# Mutational analysis of a minibinder against ribosomal protein uS13c

## The target surface and the starting design

The surface covered by the starting binder comprised a glycine-containing loop, an adjoining helix bearing a tryptophan and an arginine, and a neighbouring helical face with phenylalanine and leucine side chains. It belongs to the small ribosomal subunit protein uS13c of Cyanidium caldarium. All structures and binding effects described here were computed rather than measured, and would need to be confirmed by experiment.

Target sequence: MVRIAGRELPTNKRVDIALNYIYGIGPWRSRQILKELKVDFSTRVKDLLVGEIAAIREYIERNYVVESDLRRFELLNIKRLIEINSYKGKRHKMLLPVRGQRTRTNARTRRGVKRIIDLKGV

Starting binder sequence: SEADERLDRVLQRVIKEAAREQGFSDETASRIGWTLAGEVIDFPDKPLSQIVLEVYPDRIEEGLEEELQ

The predicted pose of the binder on its target:
């Protein structure tokens, strides 16, 4: 049994996928963690070395926020967080950069530079 | 990608500053920034409030245990 941040990881799955079972850790962060720790993404959780498990656990627990603190932050700062999100969305005027959505029609309308131009508005 | 890594650093800083303005300690504010920045990168079309609610199953599980007692 491998338990990290209060969540039991599926031992039969690849570590890069299994880390997504931890609340607040998605595919991008999972790969960043494994890359920094030099752990092979395709290794199954049950095949991880004890030292690799310890390194992953320590990395996550050092950086991870407990749910109660995150809920307090979200409740008190929703207005500020909406503003943070809005400049992210303005990167593409009408584009839909949907990560899980297949859209083939509107994605190429804006020939934008790369990024969050909105930072100039902060 | 390189752009995502830059976005991650910016998001962590902005979110941390917002948390510190609310009185969270520097350590807790950093943890909030780290956790939320990755979720923003993975879910660019979702508002942060929805991301938080969907990622953390809430007090319902703990509250249900209390009610069943």
């Amino acid at each position: 049994m491998v338990r990290i941040a209060g969540r039991e990881l599926p031992t039969n799955k690849r570590v890069d996928i299994a880390l997504n079972y931890i609340y607040g850790i998605g595919p991008w962060r999972s790969r960043q963690i494994l890359k920094e720790l030099k752990v092979d993404f395709s290794t199954r959780v049950k095949d991880l070395l004890v030292g690799e498990i310890a390194a992953i656990r320590e990395y996550i627990e050092r950086n991870y926020v407990v749910e109660s603190d995150l809920r307090r932050f979200e409740l008190l700062n929703i207005k500020r967080l909406i503003e943070i999100n809005s400049y992210k969305g303005k990167r593409h005027k009408m584009l839909l950069p949907v990560r899980g959505q297949r859209t083939r029609t509107n994605a190429r309308t804006r020939r934008g530079v790369k990024r969050i131009i909105d930072l100039k508005g902060v | 990608s390189e752009a995502d890594e830059r976005l991650d650093r910016v998001l962590q800083r902005v979110i941390k500053e917002a948390a510190r303005e609310q009185g969270f300690s520097d350590e807790t504010a950093s943890r909030i920034g780290w956790t939320l920045a990755g979720e923003v990168i993975d879910f660019p079309d979702k508002p942060l409030s929805q991301i938080v609610l969907e990622v953390y199953p809430d007090r319902i599980e703990e509250g249900l245990e209390e009610e069943l007692q």

The binder had 69 residues and three helices. On helix 1, Asp4 and Asp8 lay against target Trp28, while Ile15 and Ala19 met target Phe73. Helix 2 placed Trp34 among target Ile25, Ile33 and Tyr59, and helix 3 reached target Tyr23 and Leu70. Each mutant was made from, and compared with, the best design so far, called the incumbent.

## E5W, R31Y and D42L

Following E5W, R31Y and D42L, the complex showed greatly impaired predicted binding. Binder Glu5, on helix 1, had formed a salt bridge with target Lys35. On helix 2, Arg31 had hydrogen-bonded to the target backbone at Glu61, Arg62 and Tyr64, and Asp42 to that of Trp28. Replacing these charged groups may have removed important anchors, but the mutant could not be placed reliably on the target. The starting design was retained.

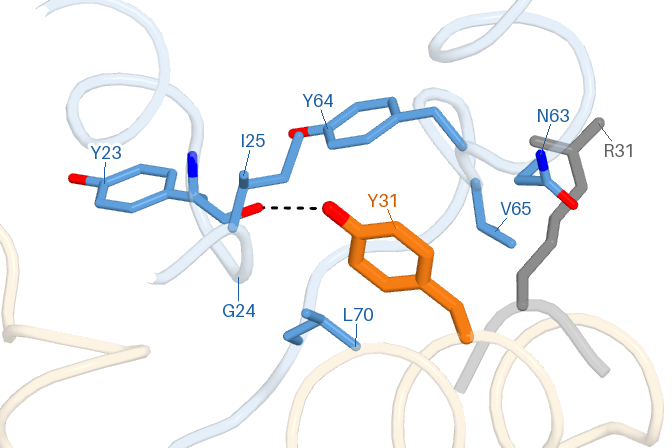
R31Y is shown with the old side chain in gray, the new one in orange, and target residues including Asn63, Tyr64 and Val65 in blue. The close-ups each come from a single predicted structure, whose polar contacts are dashed; the text counts only contacts that most of the models share.

## I32Y and D45I

Relative to the incumbent, the I32Y/D45I mutant was predicted to bind better. Binder Ile32, on helix 2, had touched target Val65 and Phe73. Tyrosine kept both, reached Asp69 and Leu70, and hydrogen-bonded to the Asp69 backbone. Binder loop position 45 made no stable contact in either form. The binder also adopted a different pose, so the gain could not be assigned to the new bond or to either mutation alone. Both were carried forward.

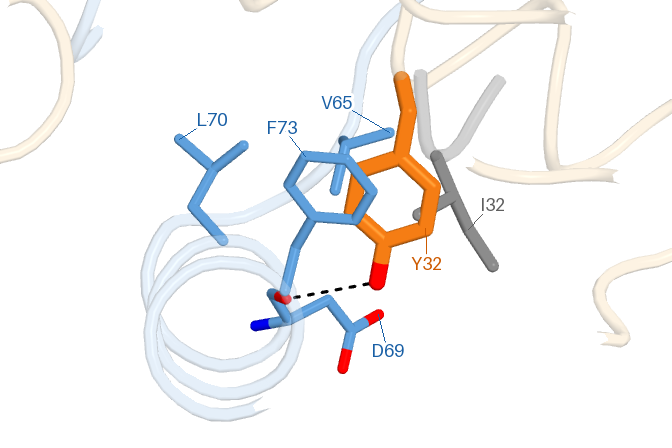
I32Y is shown with target Val65, Asp69, Leu70 and Phe73.

## T35E

With T35E, predicted binding went down. In the incumbent's new pose, Thr35 on helix 2 had hydrogen-bonded to the backbone of target Asn63 and Val65. Glutamate lay against target Tyr64, Val65 and Leu70 without those bonds. A charge among these largely nonpolar side chains was probably costly, and the mutation was dropped.

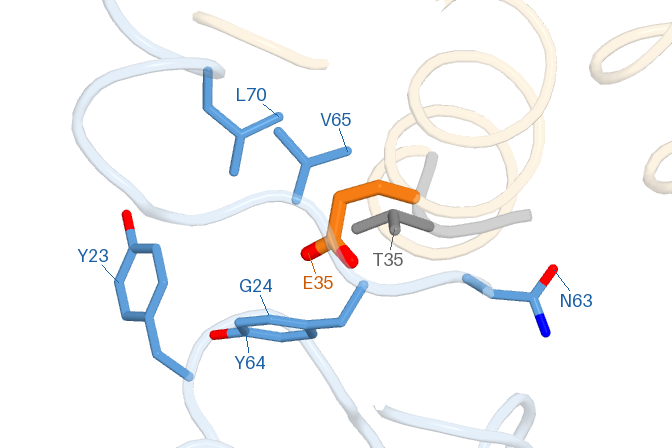
T35E is shown with target Asn63, Tyr64, Val65 and Leu70.

## S1L, Y56K and E61G

Versus the incumbent, the S1L/Y56K/E61G mutant was predicted to be much the weaker binder. The binder's terminal Ser1 had only grazed target Trp28, and leucine found no lasting partner. On helix 3, Y56K exchanged a hydrogen bond to target Asn77 for contact with Met94, while E61G removed a salt bridge to target Arg115. Glycine may also have loosened the helix. The pose shifted, and none of the mutations was kept.

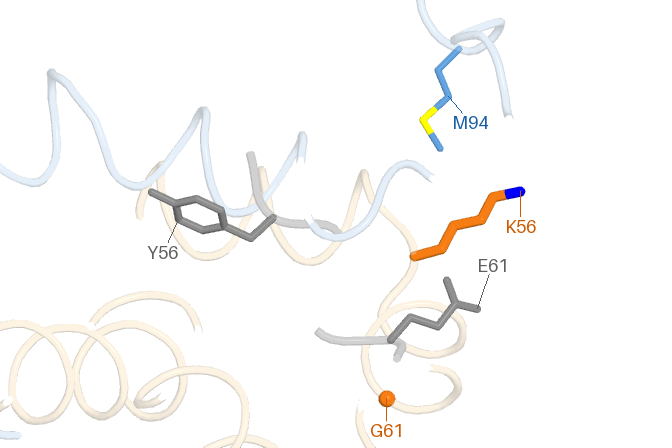
Y56K and E61G are shown with target Met94, with the old binder laid onto the new pose.

## T35L

Following T35L, the modelled complex showed slightly improved binding. Like glutamate, leucine gave up the threonine's hydrogen bonds to the target backbone, but it brought an uncharged side chain against target Gly24, Tyr64 and Leu70. The comparison suggested that nonpolar packing could repay the lost bonds at this helix 2 site. This mutant became the incumbent.

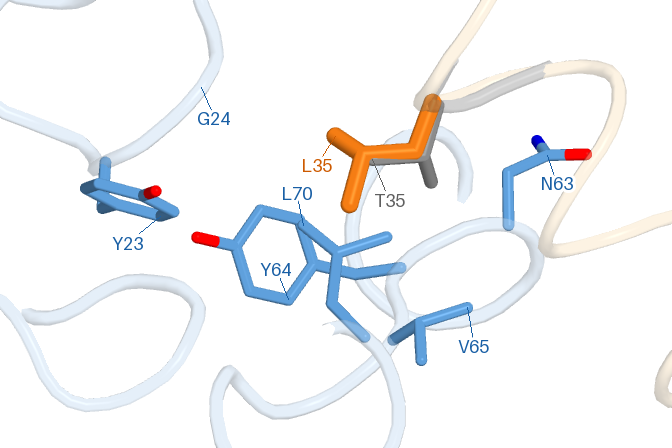
T35L is shown with target Gly24, Tyr64, Val65 and Leu70.

## I51A

Relative to the incumbent, I51A was expected to bind worse. Binder Ile51, on helix 3, had rested against target Asn77 and Ile78, whereas alanine touched Leu81 in a shifted pose. Binder Arg31 and Asp42 also lost hydrogen bonds to the backbone of target Glu61 and Gly26, respectively. The bulk of isoleucine probably helped seat the binder, and it was retained.

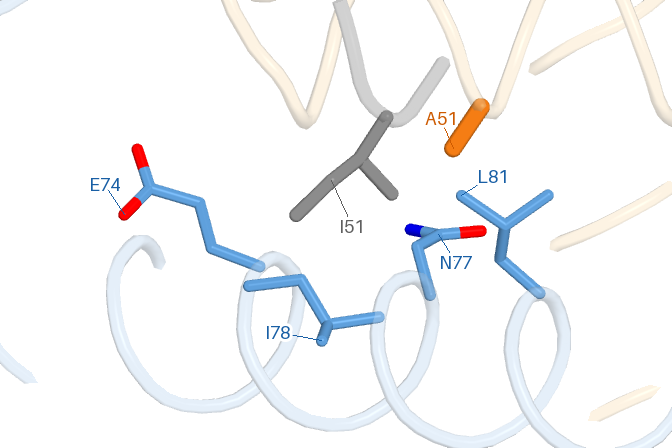
I51A is shown with target Asn77, Ile78 and Leu81.

## E54M

With E54M, computed binding went up slightly. Binder Glu54, on helix 3, had touched target Thr109. Methionine instead met target Leu81, which binder Ile51 now also reached, although binder Tyr56 lost contact with target Arg80. A flexible nonpolar side chain plausibly suited the leucine surface better than a carboxylate. The mutation was carried forward.

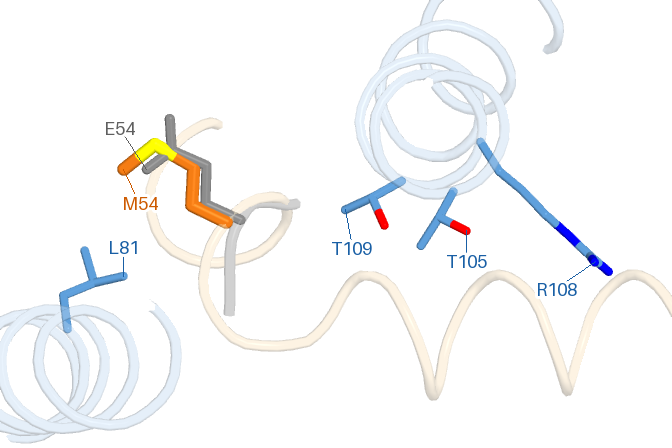
E54M is shown with target Leu81 and Thr109.

## E61L

Versus the incumbent, the E61L mutant was predicted to be the weaker binder. Leucine on helix 3 lay against target Gly112, Arg115 and Ile116 but could not maintain the glutamate's salt bridge to Arg115. In this background, the added packing apparently did not compensate for the lost charge pair. The incumbent was unchanged.

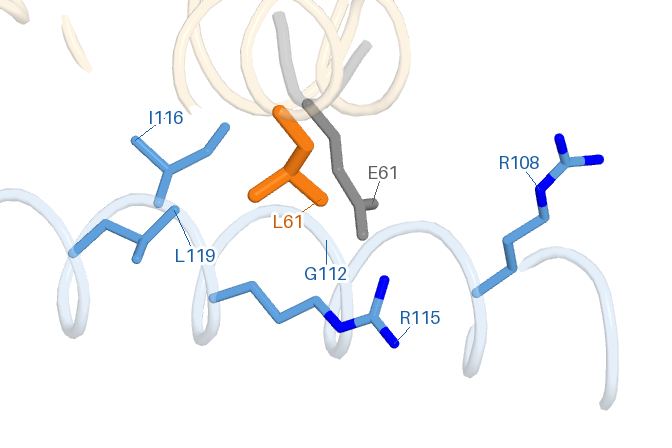
E61L is shown with target Gly112, Arg115 and Ile116.

## A19M

Following A19M, the complex showed severely impaired predicted binding. Binder Ala19, on helix 1, had sat against target Phe73. Methionine met target Ile78 and Leu81 in a shifted pose, while binder Ile15 lost target Phe73 and binder Phe24 lost target Leu76. There was probably too little room for a long side chain beside the Phe73 ring. Alanine was retained.

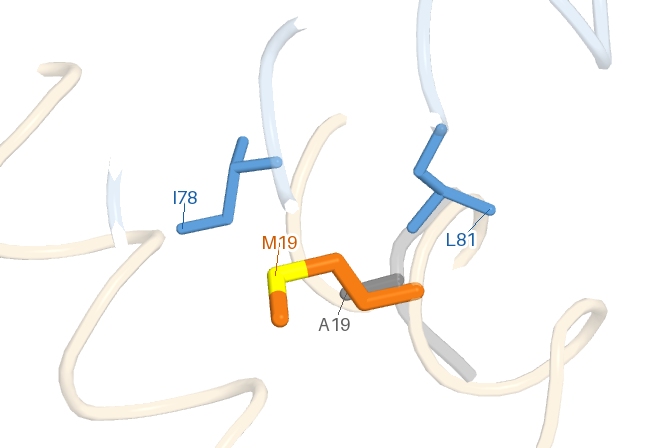
A19M is shown with target Ile78 and Leu81, with the old binder laid onto the new pose.

## D4L, F43D and E61L

Relative to the incumbent, the D4L/F43D/E61L mutant was predicted to bind far worse. Binder position 4 still touched target Trp28, but position 61 lost its salt bridge and found no stable partner as the pose shifted. Binder loop residue Phe43 had covered target Gly24, Ile25 and Gly26, and aspartate lost these contacts. An aromatic ring suits such exposed backbone, so its removal may have contributed, although F43D was not tested alone. The mutant was discarded.

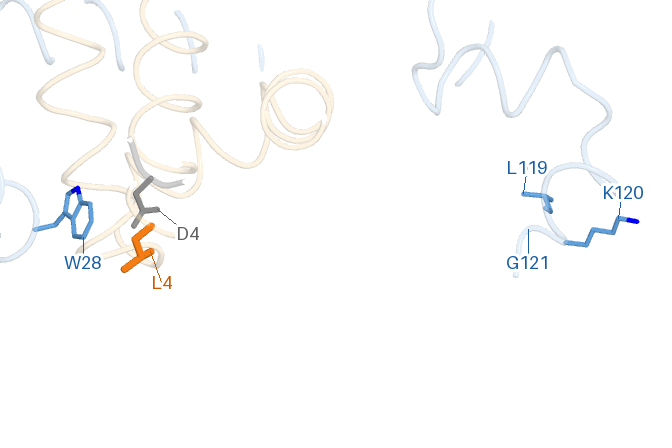
D4L is shown with target Trp28, Leu119 and Lys120.

## D42S and P44Q

With D42S and P44Q, predicted binding fell sharply. Binder Asp42, at the end of helix 2, had hydrogen-bonded to the backbone of target Gly26, Trp28 and Arg29. Serine kept only the Trp28 bond, and the pose shifted. Neither proline nor glutamine at binder loop position 44 made a lasting contact.

A carboxylate suits the free backbone NH groups at the start of a helix, which may explain the loss, though removing proline could also have altered the loop. Neither mutation was kept.

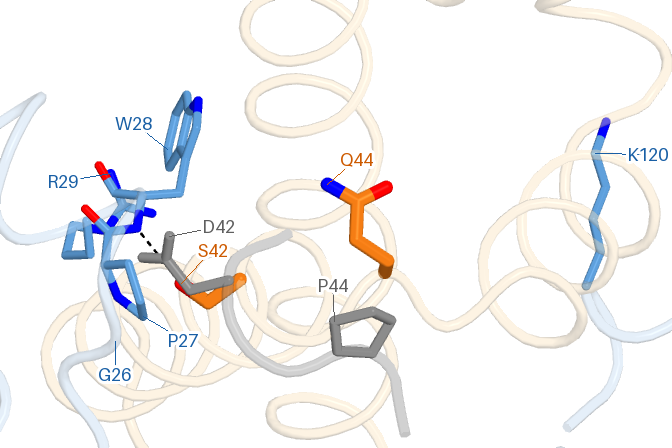
D42S and P44Q are shown with target Gly26, Pro27, Trp28 and Arg29.

## D4A and I45E

Versus the incumbent, the D4A/I45E mutant was predicted to be about an equally good binder. Alanine on helix 1 preserved the contact with target Trp28 and added Val122, while binder position 45 still had no regular partner. The pose shifted, with binder Leu7 gaining target Leu119 and binder Ile15 losing target Phe73, among other exchanges that may have cancelled out. The incumbent was retained.

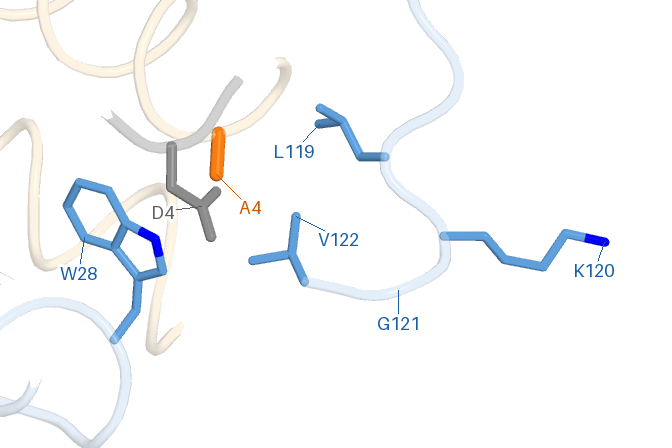
D4A is shown with target Trp28 and Val122.

## E61D

Following E61D, the modelled complex showed greatly impaired binding. Aspartate kept the charge but lost the salt bridge to target Arg115, hydrogen-bonding to target His92 in a shifted pose. Binder Arg31 and Ile51 also lost contact with target Val65 and Asn77, respectively. The shorter acid may have been unable to reach Arg115, though that alone would not explain a larger loss than with leucine. The mutation was dropped.

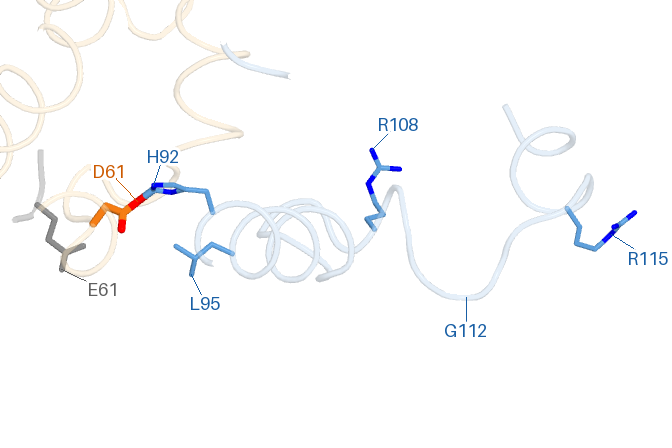
E61D is shown with target His92 and Arg115.

## Y32I, S49A and E61L

Relative to the incumbent, the Y32I/S49A/E61L mutant was predicted to bind better. The restored binder Ile32 kept target Val65 and Phe73 but gave up Leu70 and Asp69, including the backbone hydrogen bond. Binder Phe24 and Thr28 now touched target Asp69, and binder Gln22 regained a hydrogen bond to target Asn77. On helix 3, position 49 made no stable contact before or after, and Leu61 traded the salt bridge for packing against target Ile116.

Because E61L alone had been unfavorable, its companions either outweighed it or changed its effect; the contacts did not settle which. All three mutations were carried forward.

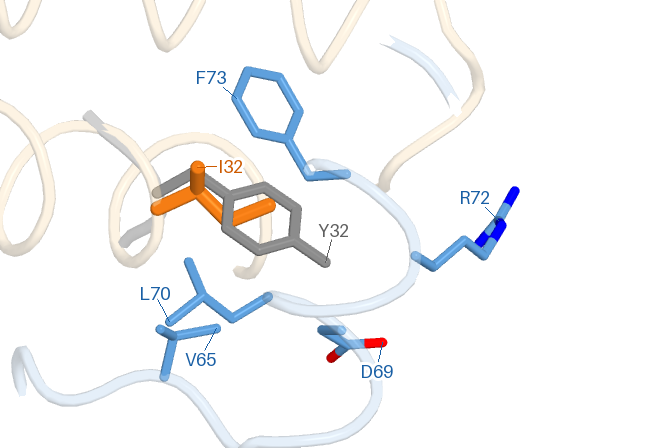
Y32I is shown with target Val65, Asp69, Leu70 and Phe73.

## D4E

With D4E, computed binding went down. Glutamate kept the contact with target Trp28 and added a hydrogen bond to it, and nearby binder Ala3 and Arg6 engaged target Val122. However, binder Arg31 lost its bond to the target Glu61 backbone, and binder Phe24 lost target Leu76. Gains at the edge may therefore have come at the expense of more central contacts. Aspartate was retained.

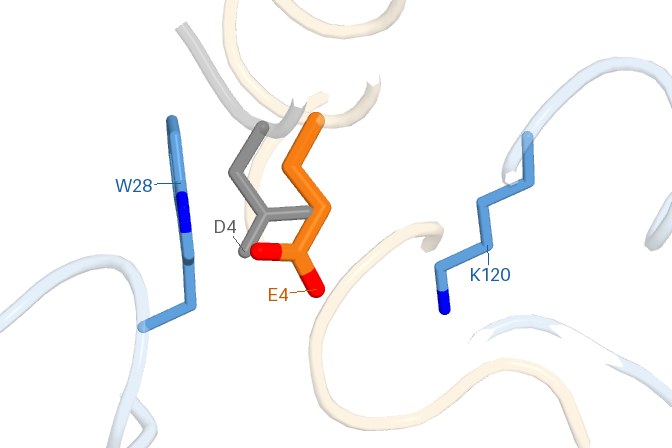
D4E is shown with target Trp28 and Lys120.

## Q22I

Versus the incumbent, the Q22I mutant was expected to be the weaker binder. Isoleucine on helix 1 preserved the glutamine's contacts with target Phe73 and Leu76 but could not hydrogen-bond to Asn77. Binder Phe24 and Leu61 also parted from target Leu76 and Ile116, respectively. Glutamine probably suited this mixed surface by offering both packing and a polar tip, and it was kept.

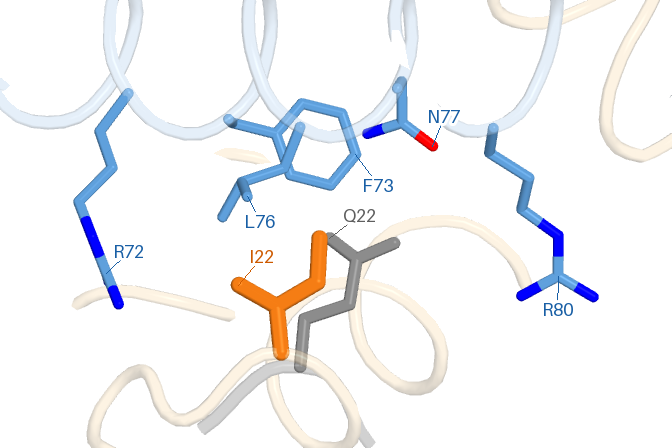
Q22I is shown with target Phe73, Leu76 and Asn77.

## The resulting design

The best design was the one produced by Y32I, S49A and E61L. It differed from the start by T35L, D45I, S49A, E54M and E61L, position 32 having returned to isoleucine. It was predicted to bind far better than the starting design, and its interface was modelled with confidence.

Final binder sequence: SEADERLDRVLQRVIKEAAREQGFSDETASRIGWLLAGEVIDFPIKPLAQIVLMVYPDRILEGLEEELQ

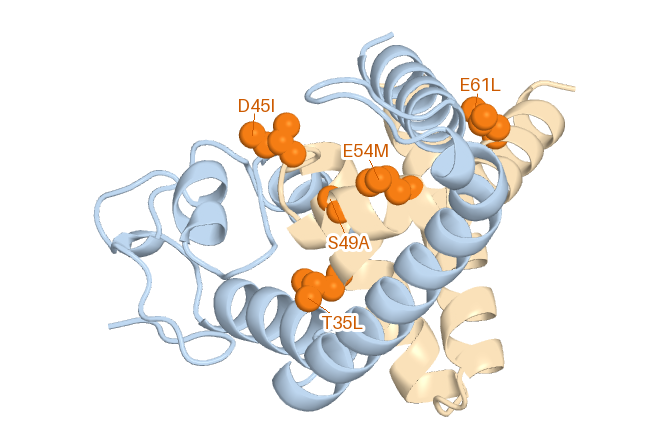
The whole final complex is shown with the target in pale blue, the binder in pale orange, and side chains that differ from the start as orange spheres.

## What this target wants from a binder

The predictions favored a close nonpolar fit around target Phe73, supplied by binder Ile15, Phe24, Ile32, Leu36 and a small residue at position 19, with Gln22 bonding to target Asn77 alongside. On helix 2, the best design used Arg31 and Asp42 to bond to the target backbone and Trp34 to pack near target Ile33 and Tyr59. The aromatic binder Phe43 covered the target's glycine-containing loop. Support for these residues was indirect, since positions 31, 42 and 43 were changed only in combinations and Trp34 was never varied.

Nonpolar bulk was favored at binder position 51, against target Asn77 and Ile78, and slightly favored at positions 35 and 54. Position 61 depended on context: glutamate did better than either single replacement, yet leucine appeared in the best design.

The predictions argued against a long side chain at binder position 19, an acid at 35, truncation at 51, loss of the amide at 22, and even the conservative changes D4E and E61D. New local contacts often failed to help when established ones elsewhere were lost.